A leucine at the end of a helix lay within reach of all three binding loops of the starting nanobody. It belonged to the target, a bifunctional nuclease family protein from Propionibacteriaceae, possibly represented here by a single domain. Every structure and outcome below was computed, and none was measured.

Target sequence: MIQLLFGDVRVTDHAVSPVLVLKELDGERQLAIWISAAAGAAILSALEPESVDYPSTHDLLVEALASQGALIERLNITSAADGIFHAELSINGMTVTCRASDGVALALRCGAPMFVADEVMADAGVTQAQLAAGDEWPESTADEVEQFRAFLANVNADDFDERS

Starting nanobody, numbered sequentially rather than by an antibody scheme: QVQLQESGGGLVQAGGSLRLSCAASGTSSRFYLMGWYRQAPGKEREFVATITIKRYGRYADSVKGRFTISRDNAKNTVYLQMNSLKPEDTAVYYCAVWDVNHASANGSADYWGQGTQVTVSS

Co-folded model of the target and the binder:
Amino acid sequence: MIQLLFGDVRVTDHAVSPVLVLKELDGERQLAIWISAAAGAAILSALEPESVDYPSTHDLLVEALASQGALIERLNITSAADGIFHAELSINGMTVTCRASDGVALALRCGAPMFVADEVMADAGVTQAQLAAGDEWPESTADEVEQFRAFLANVNADDFDERS
Amino acid sequence: QVQLQESGGGLVQAGGSLRLSCAASGTSSRFYLMGWYRQAPGKEREFVATITIKRYGRYADSVKGRFTISRDNAKNTVYLQMNSLKPEDTAVYYCAVWDVNHASANGSADYWGQGTQVTVSS
């Protein structure tokens, strides 16, 4: 297993779907995982303080586990096929299957370490040089960042309106 | 530049308590993770505790139940309450922070404090 850190959530010119970037702890390889816009918002929300309102679903899940004395010990990305990354959480010695994006959203909230199987990194990992050379991994532009920020603002407004 | 100021170390008898503080200054950046590491003489620096911006704490097995980590997000300050101290807890305690806006991607903390000595006498 290779330890990963959160890198970024990026938006590309060719799709509105964001890309989750996870970086090798002590190396130059990265995983790029296509995720839904909602998953991207949930992951970025993990990097913000607690809301003064009701918790999000991912916040609530961590709180519910903690209320039962359950600790998310680690996230493992165990396999990848056709751009789909399979993951599992280790919770009090038990494994629970999850989407990679949900696993990351939860791990960032509770400070759980994240890992990837050696073979997944070998098959799907890219270096920064490979990202710079490939069209699949464009750098975010100011317009793309603004579009994603606007998406997040609309999701929050819709949630607030539905709750009011 | 970010500056970390640790305080609260000192000499204490076994069974006693200390409270460490680490205030981050010189920036408006948010730290998604803050924590404490320690290094005893002749040993490698080891993890003690971390706390996320959502205030969920994690602990090394050797300190669970005795140490409590907390943070004040408005003050960019992390605390370590150390109870039931043992001679084995004697070390220099280092504050560590991870800034969301920095490209330090390899898992090392973005900023480290200079350390505060904790000495537990038997």

That leucine, the target's Leu47, met the binder's Tyr32 (CDR1), Ile53 (CDR2) and Val100 (CDR3). CDR2 supplied most of the other contacts. Its Thr52, Tyr56 and Arg58 lay along the target's Arg109 to Ala112, while Lys54 and Arg55 formed salt bridges with the target's Asp59 and Glu50. Mutated positions below are always the binder's.

## Positions 52 and 107

Thr52 to Arg with Gly107 to Ser was predicted to bind far more weakly than the starting design. Thr52 had hydrogen-bonded to the backbone of the target's Arg109 and rested against Cys110, whereas Gly107 in CDR3 had no lasting contact. A long cation beside Arg109 may have brought crowding and repulsion, but the mutant could not be placed reliably, so this remained an inference.

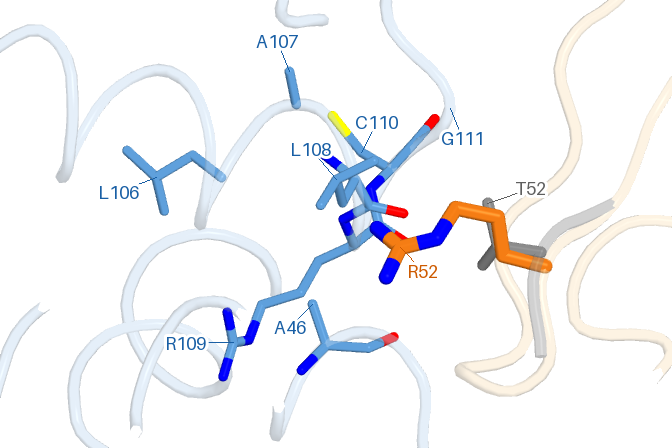
Thr52 to Arg, laid onto the earlier pose near the target's Arg109 and Cys110, with the old side chain gray, the new one orange and target residues blue. Only one of the repeated predictions is pictured each time, with dashes for its possible hydrogen bonds; only those that persist from model to model count as bonds in the text.

## Positions 101 and 104

The calculation favored Asn101 to Ser with Ser104 to Ala, and this CDR3 mutant became the working design. Neither old residue had engaged the target steadily, nor did Ser101, while Ala104 only brushed the target's Leu5. A methyl group may suit that nonpolar neighbor, but so faint a contact explained little.

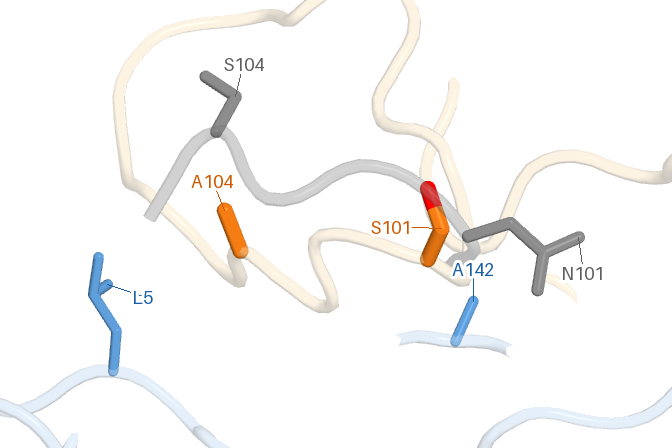
Ser104 to Ala and Asn101 to Ser, with the old binder laid onto the new pose near the target's Leu5 and Ala142.

## Positions 30 and 103

Arg30 to Ser with Ala103 to Trp was expected to be a stronger binder, and both mutations were carried forward. Arg30 had already lost its initial salt bridge to the target's Glu48, and serine made no steady contact either. Ala103 had touched the target's Phe6; tryptophan instead hydrogen-bonded to the backbone of Gly111, as its indole NH allows.

Elsewhere, the binder's Val100 gained Phe6, Ala104 gained the target's Leu25, and Arg58 bonded to the backbone of Cys110. The interface seemed to have settled more fully, though neither mutation was tested alone.

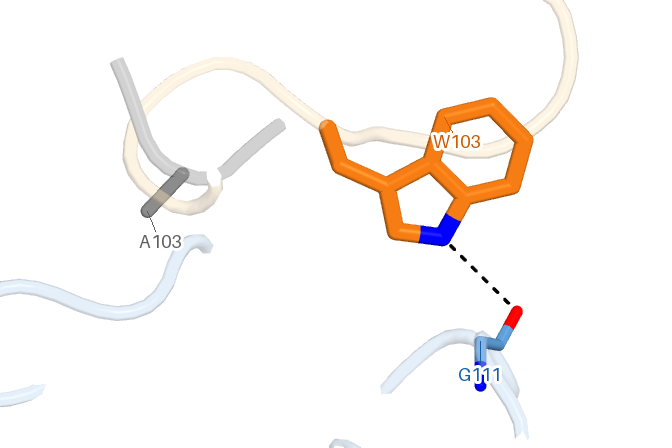
Ala103 to Trp beside the target's Gly111, with the old binder laid onto the new pose.

## Positions 32 and 56

For Tyr32 to Ile with Tyr56 to Thr, the predicted effect was strongly negative. In the working design, Tyr32 lay against the target's Leu47 and Leu108 and hydrogen-bonded to the Leu108 backbone; isoleucine kept only Leu47. Tyr56 had covered the target's Val62, Leu71 and Cys110, of which threonine retained only Cys110. Its new bond to the Arg109 backbone apparently could not make up for the lost coverage.

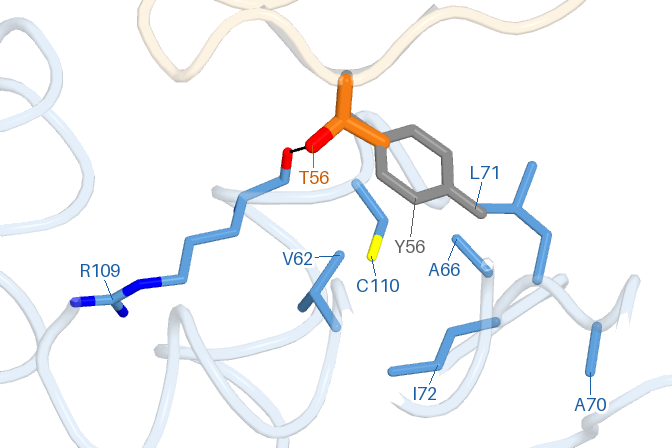
Tyr56 to Thr near the target's Val62, Leu71, Arg109 and Cys110.

## Positions 32 and 104

Tyr32 to His with Ala104 to Glu was expected to hurt badly. The shorter histidine still reached the target's Leu47 but lost Leu108 altogether. Glutamate stayed against Leu25, an unpromising neighbor for a charge. The binder's Tyr56 also let go of Leu71, Trp103 lost its bond to Gly111, and Ala105 left the target's Pro113.

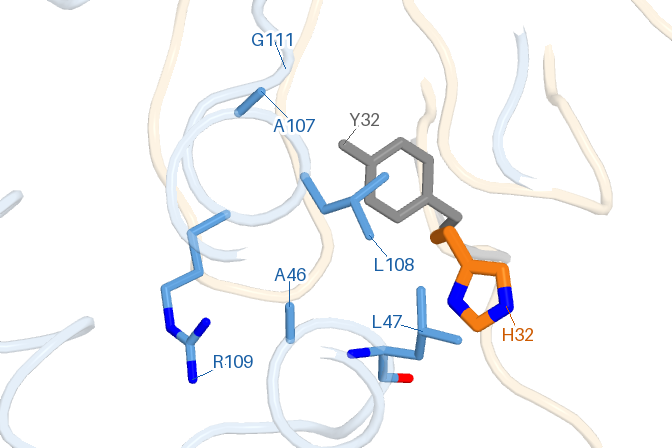
Tyr32 to His beside the target's Leu47 and Leu108.

## Positions 53 and 58

Ile53 to Met with Arg58 to Lys was disfavored by the calculation. Methionine preserved isoleucine's contacts with the target's Leu47, Glu48 and Pro49. Arg58 had bonded to the backbones of the target's Ile72 and Cys110 and leaned on Ala112; lysine bonded to Cys110 and Gly111 instead, perhaps lacking the breadth of a guanidinium group to bridge both segments. The binder's Ser101 gained a bond to the Phe6 backbone, but Trp103 lost its Gly111 bond and Ala105 lost Pro113.

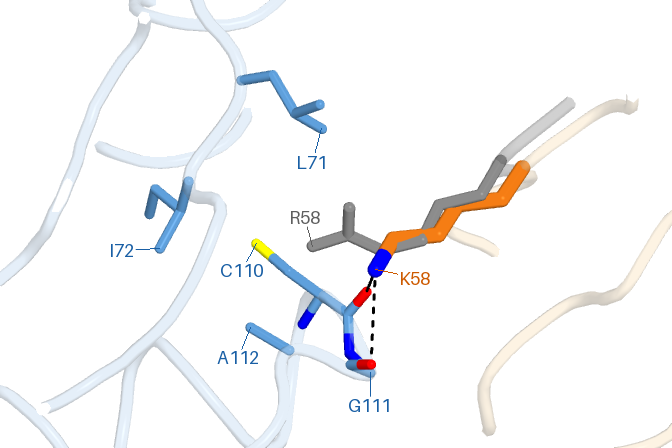
Arg58 to Lys near the target's Ile72, Cys110, Gly111 and Ala112.

## Positions 32 and 101

Tyr32 to Arg with Ser101 to Thr was expected to be a much weaker binder. Arginine touched the target's Leu47 and bonded to its backbone but gave up Leu108, while threonine lost serine's glancing contact with Leu5 and Phe6. The binder's Trp103 picked up Leu108 yet lost its Gly111 bond, Arg58 lost its Cys110 bond, and Ala104 left Leu25. A flexible cation was probably a poor substitute for a ring between leucines.

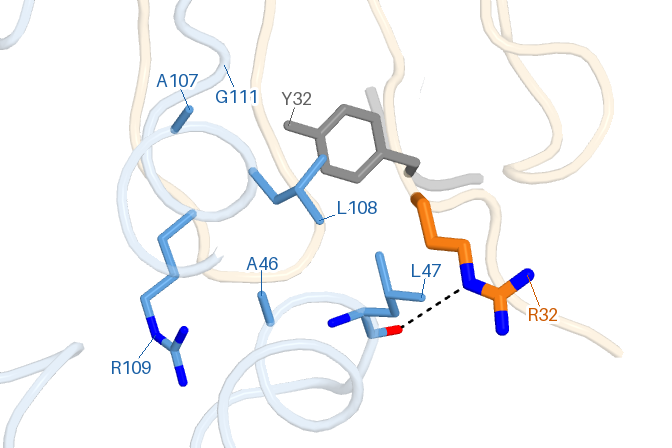
Tyr32 to Arg beside the target's Leu47 and Leu108.

## Positions 32, 53 and 56

Together, Tyr32 to His, Ile53 to Pro and Tyr56 to Asp had a large negative predicted effect. The nanobody adopted a different pose, with His32 making no steady contact, Pro53 against the target's Trp34, and Asp56 grazing Val16 and Ser17. Changing so much of the nonpolar surface that had met Leu47 and Val62 plausibly left too little to hold the original arrangement.

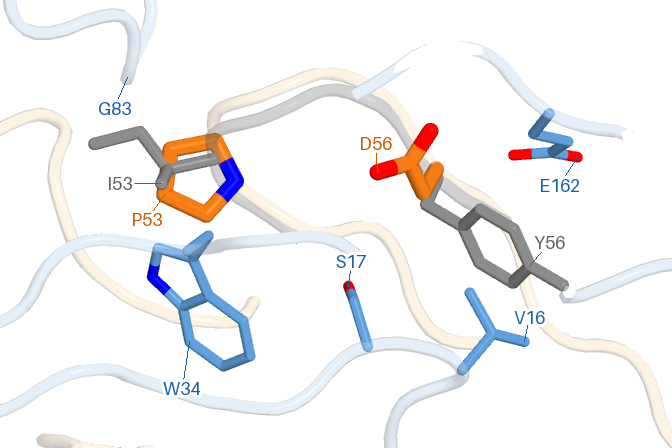
Tyr56 to Asp and Ile53 to Pro near the target's Val16, Ser17 and Trp34, with the old binder laid onto the new pose.

## Positions 32 and 53

The calculation strongly disfavored Tyr32 to Phe with Ile53 to Tyr. Phenylalanine kept both target leucines but lost the bond to the Leu108 backbone, as expected without a hydroxyl. Tyr53 touched the same residues as isoleucine, while the binder's Arg58 left Ala112 and Trp103 lost its Gly111 bond. The missing hydroxyl, the added bulk at 53, or both could have been responsible.

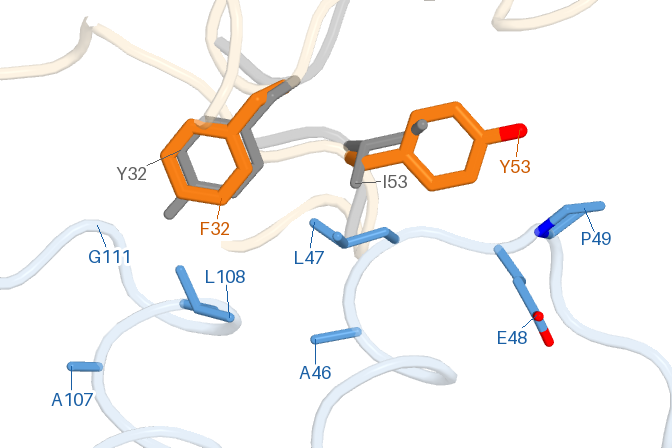
Ile53 to Tyr and Tyr32 to Phe near the target's Leu47, Glu48, Pro49 and Leu108.

## Positions 32, 55 and 101

Combining Tyr32 to Gly, Arg55 to Gly and Ser101 to Gln gave a mutant predicted to bind far more weakly. The glycines removed Tyr32's hold on the target's leucines and Arg55's salt bridge to Glu50, and may also have loosened their loops. Gln101 merely skimmed the target's Phe6 and Gly7, and the binder's Val100 lost Phe6.

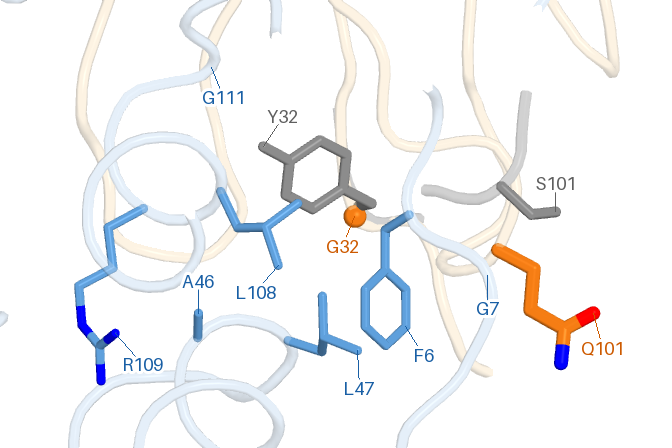
Tyr32 to Gly and Ser101 to Gln near the target's Phe6, Gly7, Leu47 and Leu108.

## Positions 53 and 101

Ile53 to Leu with Ser101 to Glu was expected to hurt. Leucine kept the target's Leu47 and Pro49 but lost Glu48, so side-chain shape may have mattered even at equal size. Glu101 made only faint contact with the target's Leu5, Phe6 and Gly7, none of which offered a countercharge.

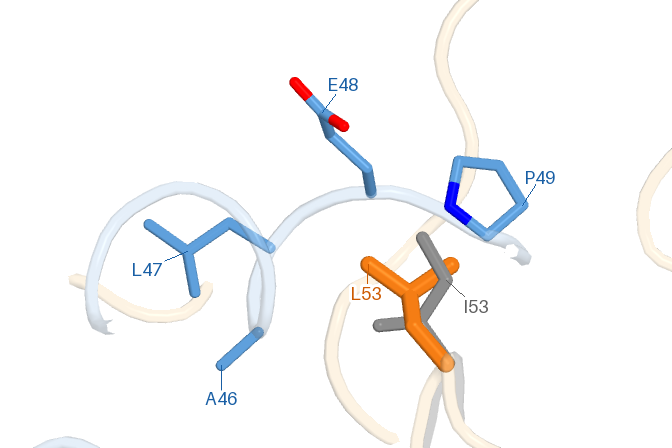
Ile53 to Leu against the target's Leu47, Glu48 and Pro49.

## Positions 53 and 56

With Ile53 to Trp and Tyr56 to Leu, the predicted effect was sharply negative. No dependable binding arrangement emerged, so the new contacts were unknown. Tryptophan may have been too bulky for isoleucine's place by the target's Pro49, and leucine may have covered less of Val62, Leu71 and Cys110.

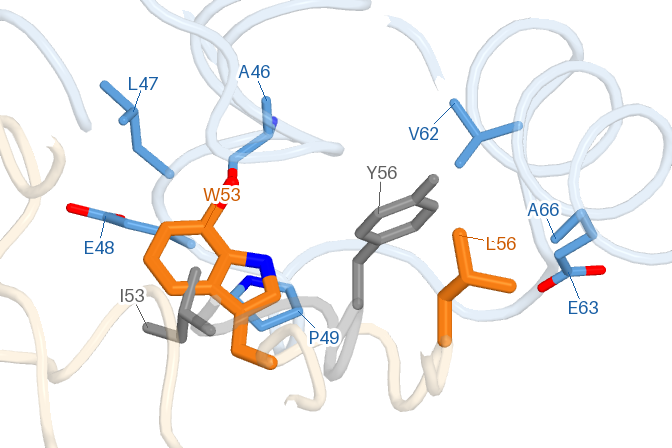
Ile53 to Trp and Tyr56 to Leu, with the target's Leu47, Pro49, Val62 and Ala66.

## Positions 56 and 58

Tyr56 to Trp with Arg58 to His was expected to be a weaker binder. Tryptophan kept the target's Val62 and Cys110 and traded Leu71 for Glu63 and Ala66, suggesting room for a larger ring. Histidine, however, kept none of arginine's contacts, probably for lack of reach. The binder's Trp103 again lost its Gly111 bond, and Ala105 lost Pro113.

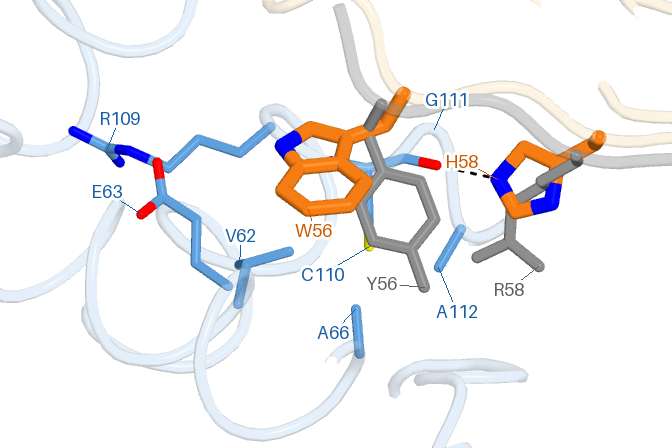
Tyr56 to Trp and Arg58 to His near the target's Val62, Glu63, Ala66 and Cys110.

## Positions 58 and 104

Arg58 to Gly with Ala104 to Leu was heavily disfavored by the calculation. Glycine surrendered the bonds to the target's Ile72 and Cys110, and Leu104 rested on Leu5 rather than Leu25. The Trp103 bond to Gly111 and the Ala105 contact with Pro113 disappeared, as in the other Arg58 mutants, hinting that this arginine helped seat CDR3.

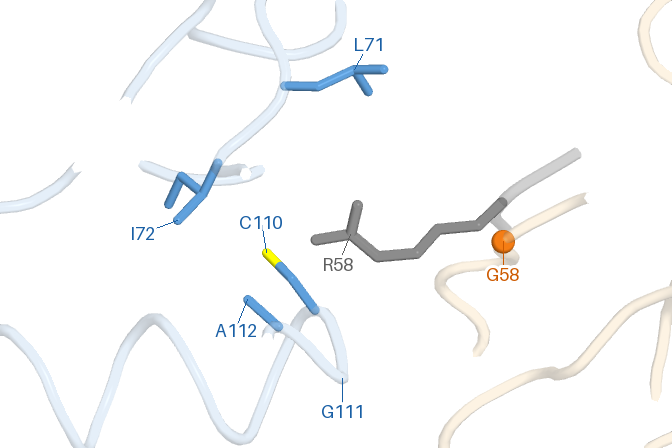
Arg58 to Gly near the target's Ile72, Cys110 and Ala112.

## Positions 31, 33 and 102

The mutant with Phe31 to Ile, Leu33 to Ala and His102 to Asn was predicted to bind more tightly and became the working design. Neither CDR1 position touched the target steadily before or after, and Asn102 brushed the target's Leu5 as histidine had. The binder's Trp103 now also nestled against Gly111 and the Ala104 backbone bonded to the target's Gln3, although Arg58 left Ala112. The benefit was presumably indirect and could not be assigned to any one mutation.

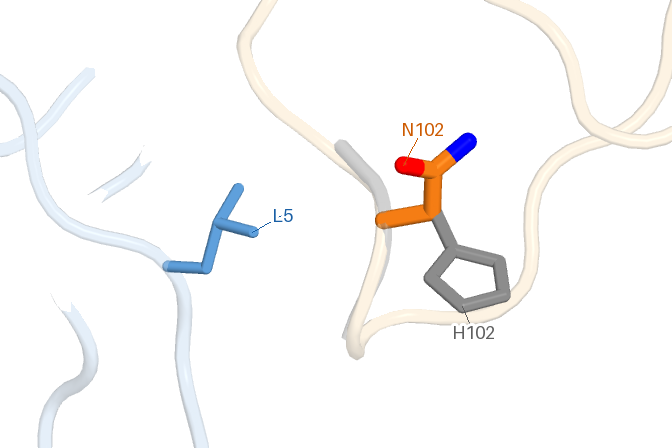
His102 to Asn beside the target's Leu5.

## Positions 100 and 102

Val100 to Glu with Asn102 to Trp was expected to hurt considerably. Valine had touched the target's Phe6 and Leu47; glutamate, poorly suited to that greasy surface, made no steady contact, and Trp102 took over both partners. The binder's Arg58 exchanged its Cys110 bond for contact with Gly111 and Ala112, Ala104 lost its Gln3 bond, and framework Asn73 left the target's Pro49. Covering the patch from another position seemed to disturb the wider fit.

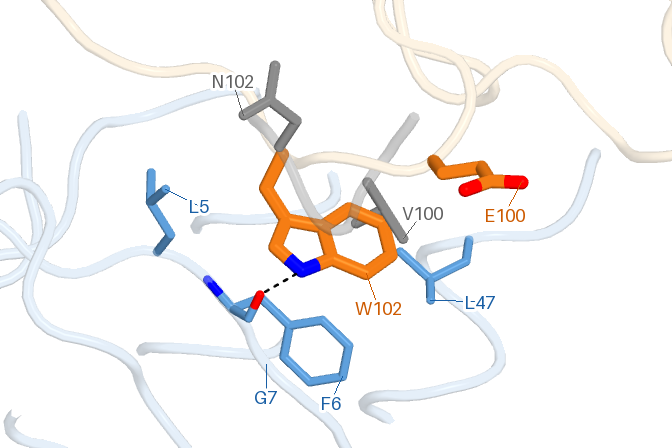
Asn102 to Trp and Val100 to Glu near the target's Phe6 and Leu47, with the old binder laid onto the new pose.

## What the target wants

The best design carried Ser30, Ile31, Ala33, Ser101, Asn102, Trp103 and Ala104. It was predicted to bind far more tightly than the start, with a confidently modelled interface.

Its sequence: QVQLQESGGGLVQAGGSLRLSCAASGTSSSIYAMGWYRQAPGKEREFVATITIKRYGRYADSVKGRFTISRDNAKNTVYLQMNSLKPEDTAVYYCAVWDVSNWAANGSADYWGQGTQVTVSS

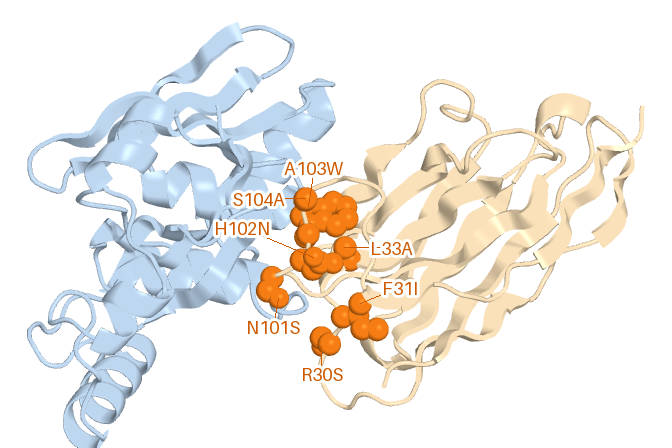
The final complex, with the target pale blue, the binder pale orange and side chains that differ from the start as orange spheres.

Because mutations always came in groups, the preferences at individual positions were inferred. The predictions favored nonpolar coverage combined with hydrogen bonds to the target's backbone. That meant tyrosine at binder position 32 for Leu47 and Leu108, compact isoleucine at 53 for Leu47 through Pro49, and tyrosine at 56 for Val62, Leu71 and Cys110. Small, polar Thr52 bonded to Arg109, and the long Arg58 bridged Ile72 and Cys110. Lys54, never mutated, kept its salt bridge to Asp59 and its bonds to the Ser45 and Glu48 backbones.

In CDR3, the predictions favored valine at 100 for the target's Phe6 and Leu47, tryptophan at 103 for Gly111, and alanines at 104 and 105 for Leu25 and Pro113. Gains came from changing peripheral residues in CDR1 and CDR3. The calculation disfavored every mutant that replaced Tyr32, Thr52, Ile53, Tyr56, Arg58 or Val100, even conservatively, and every one that put an acidic side chain beside these nonpolar patches.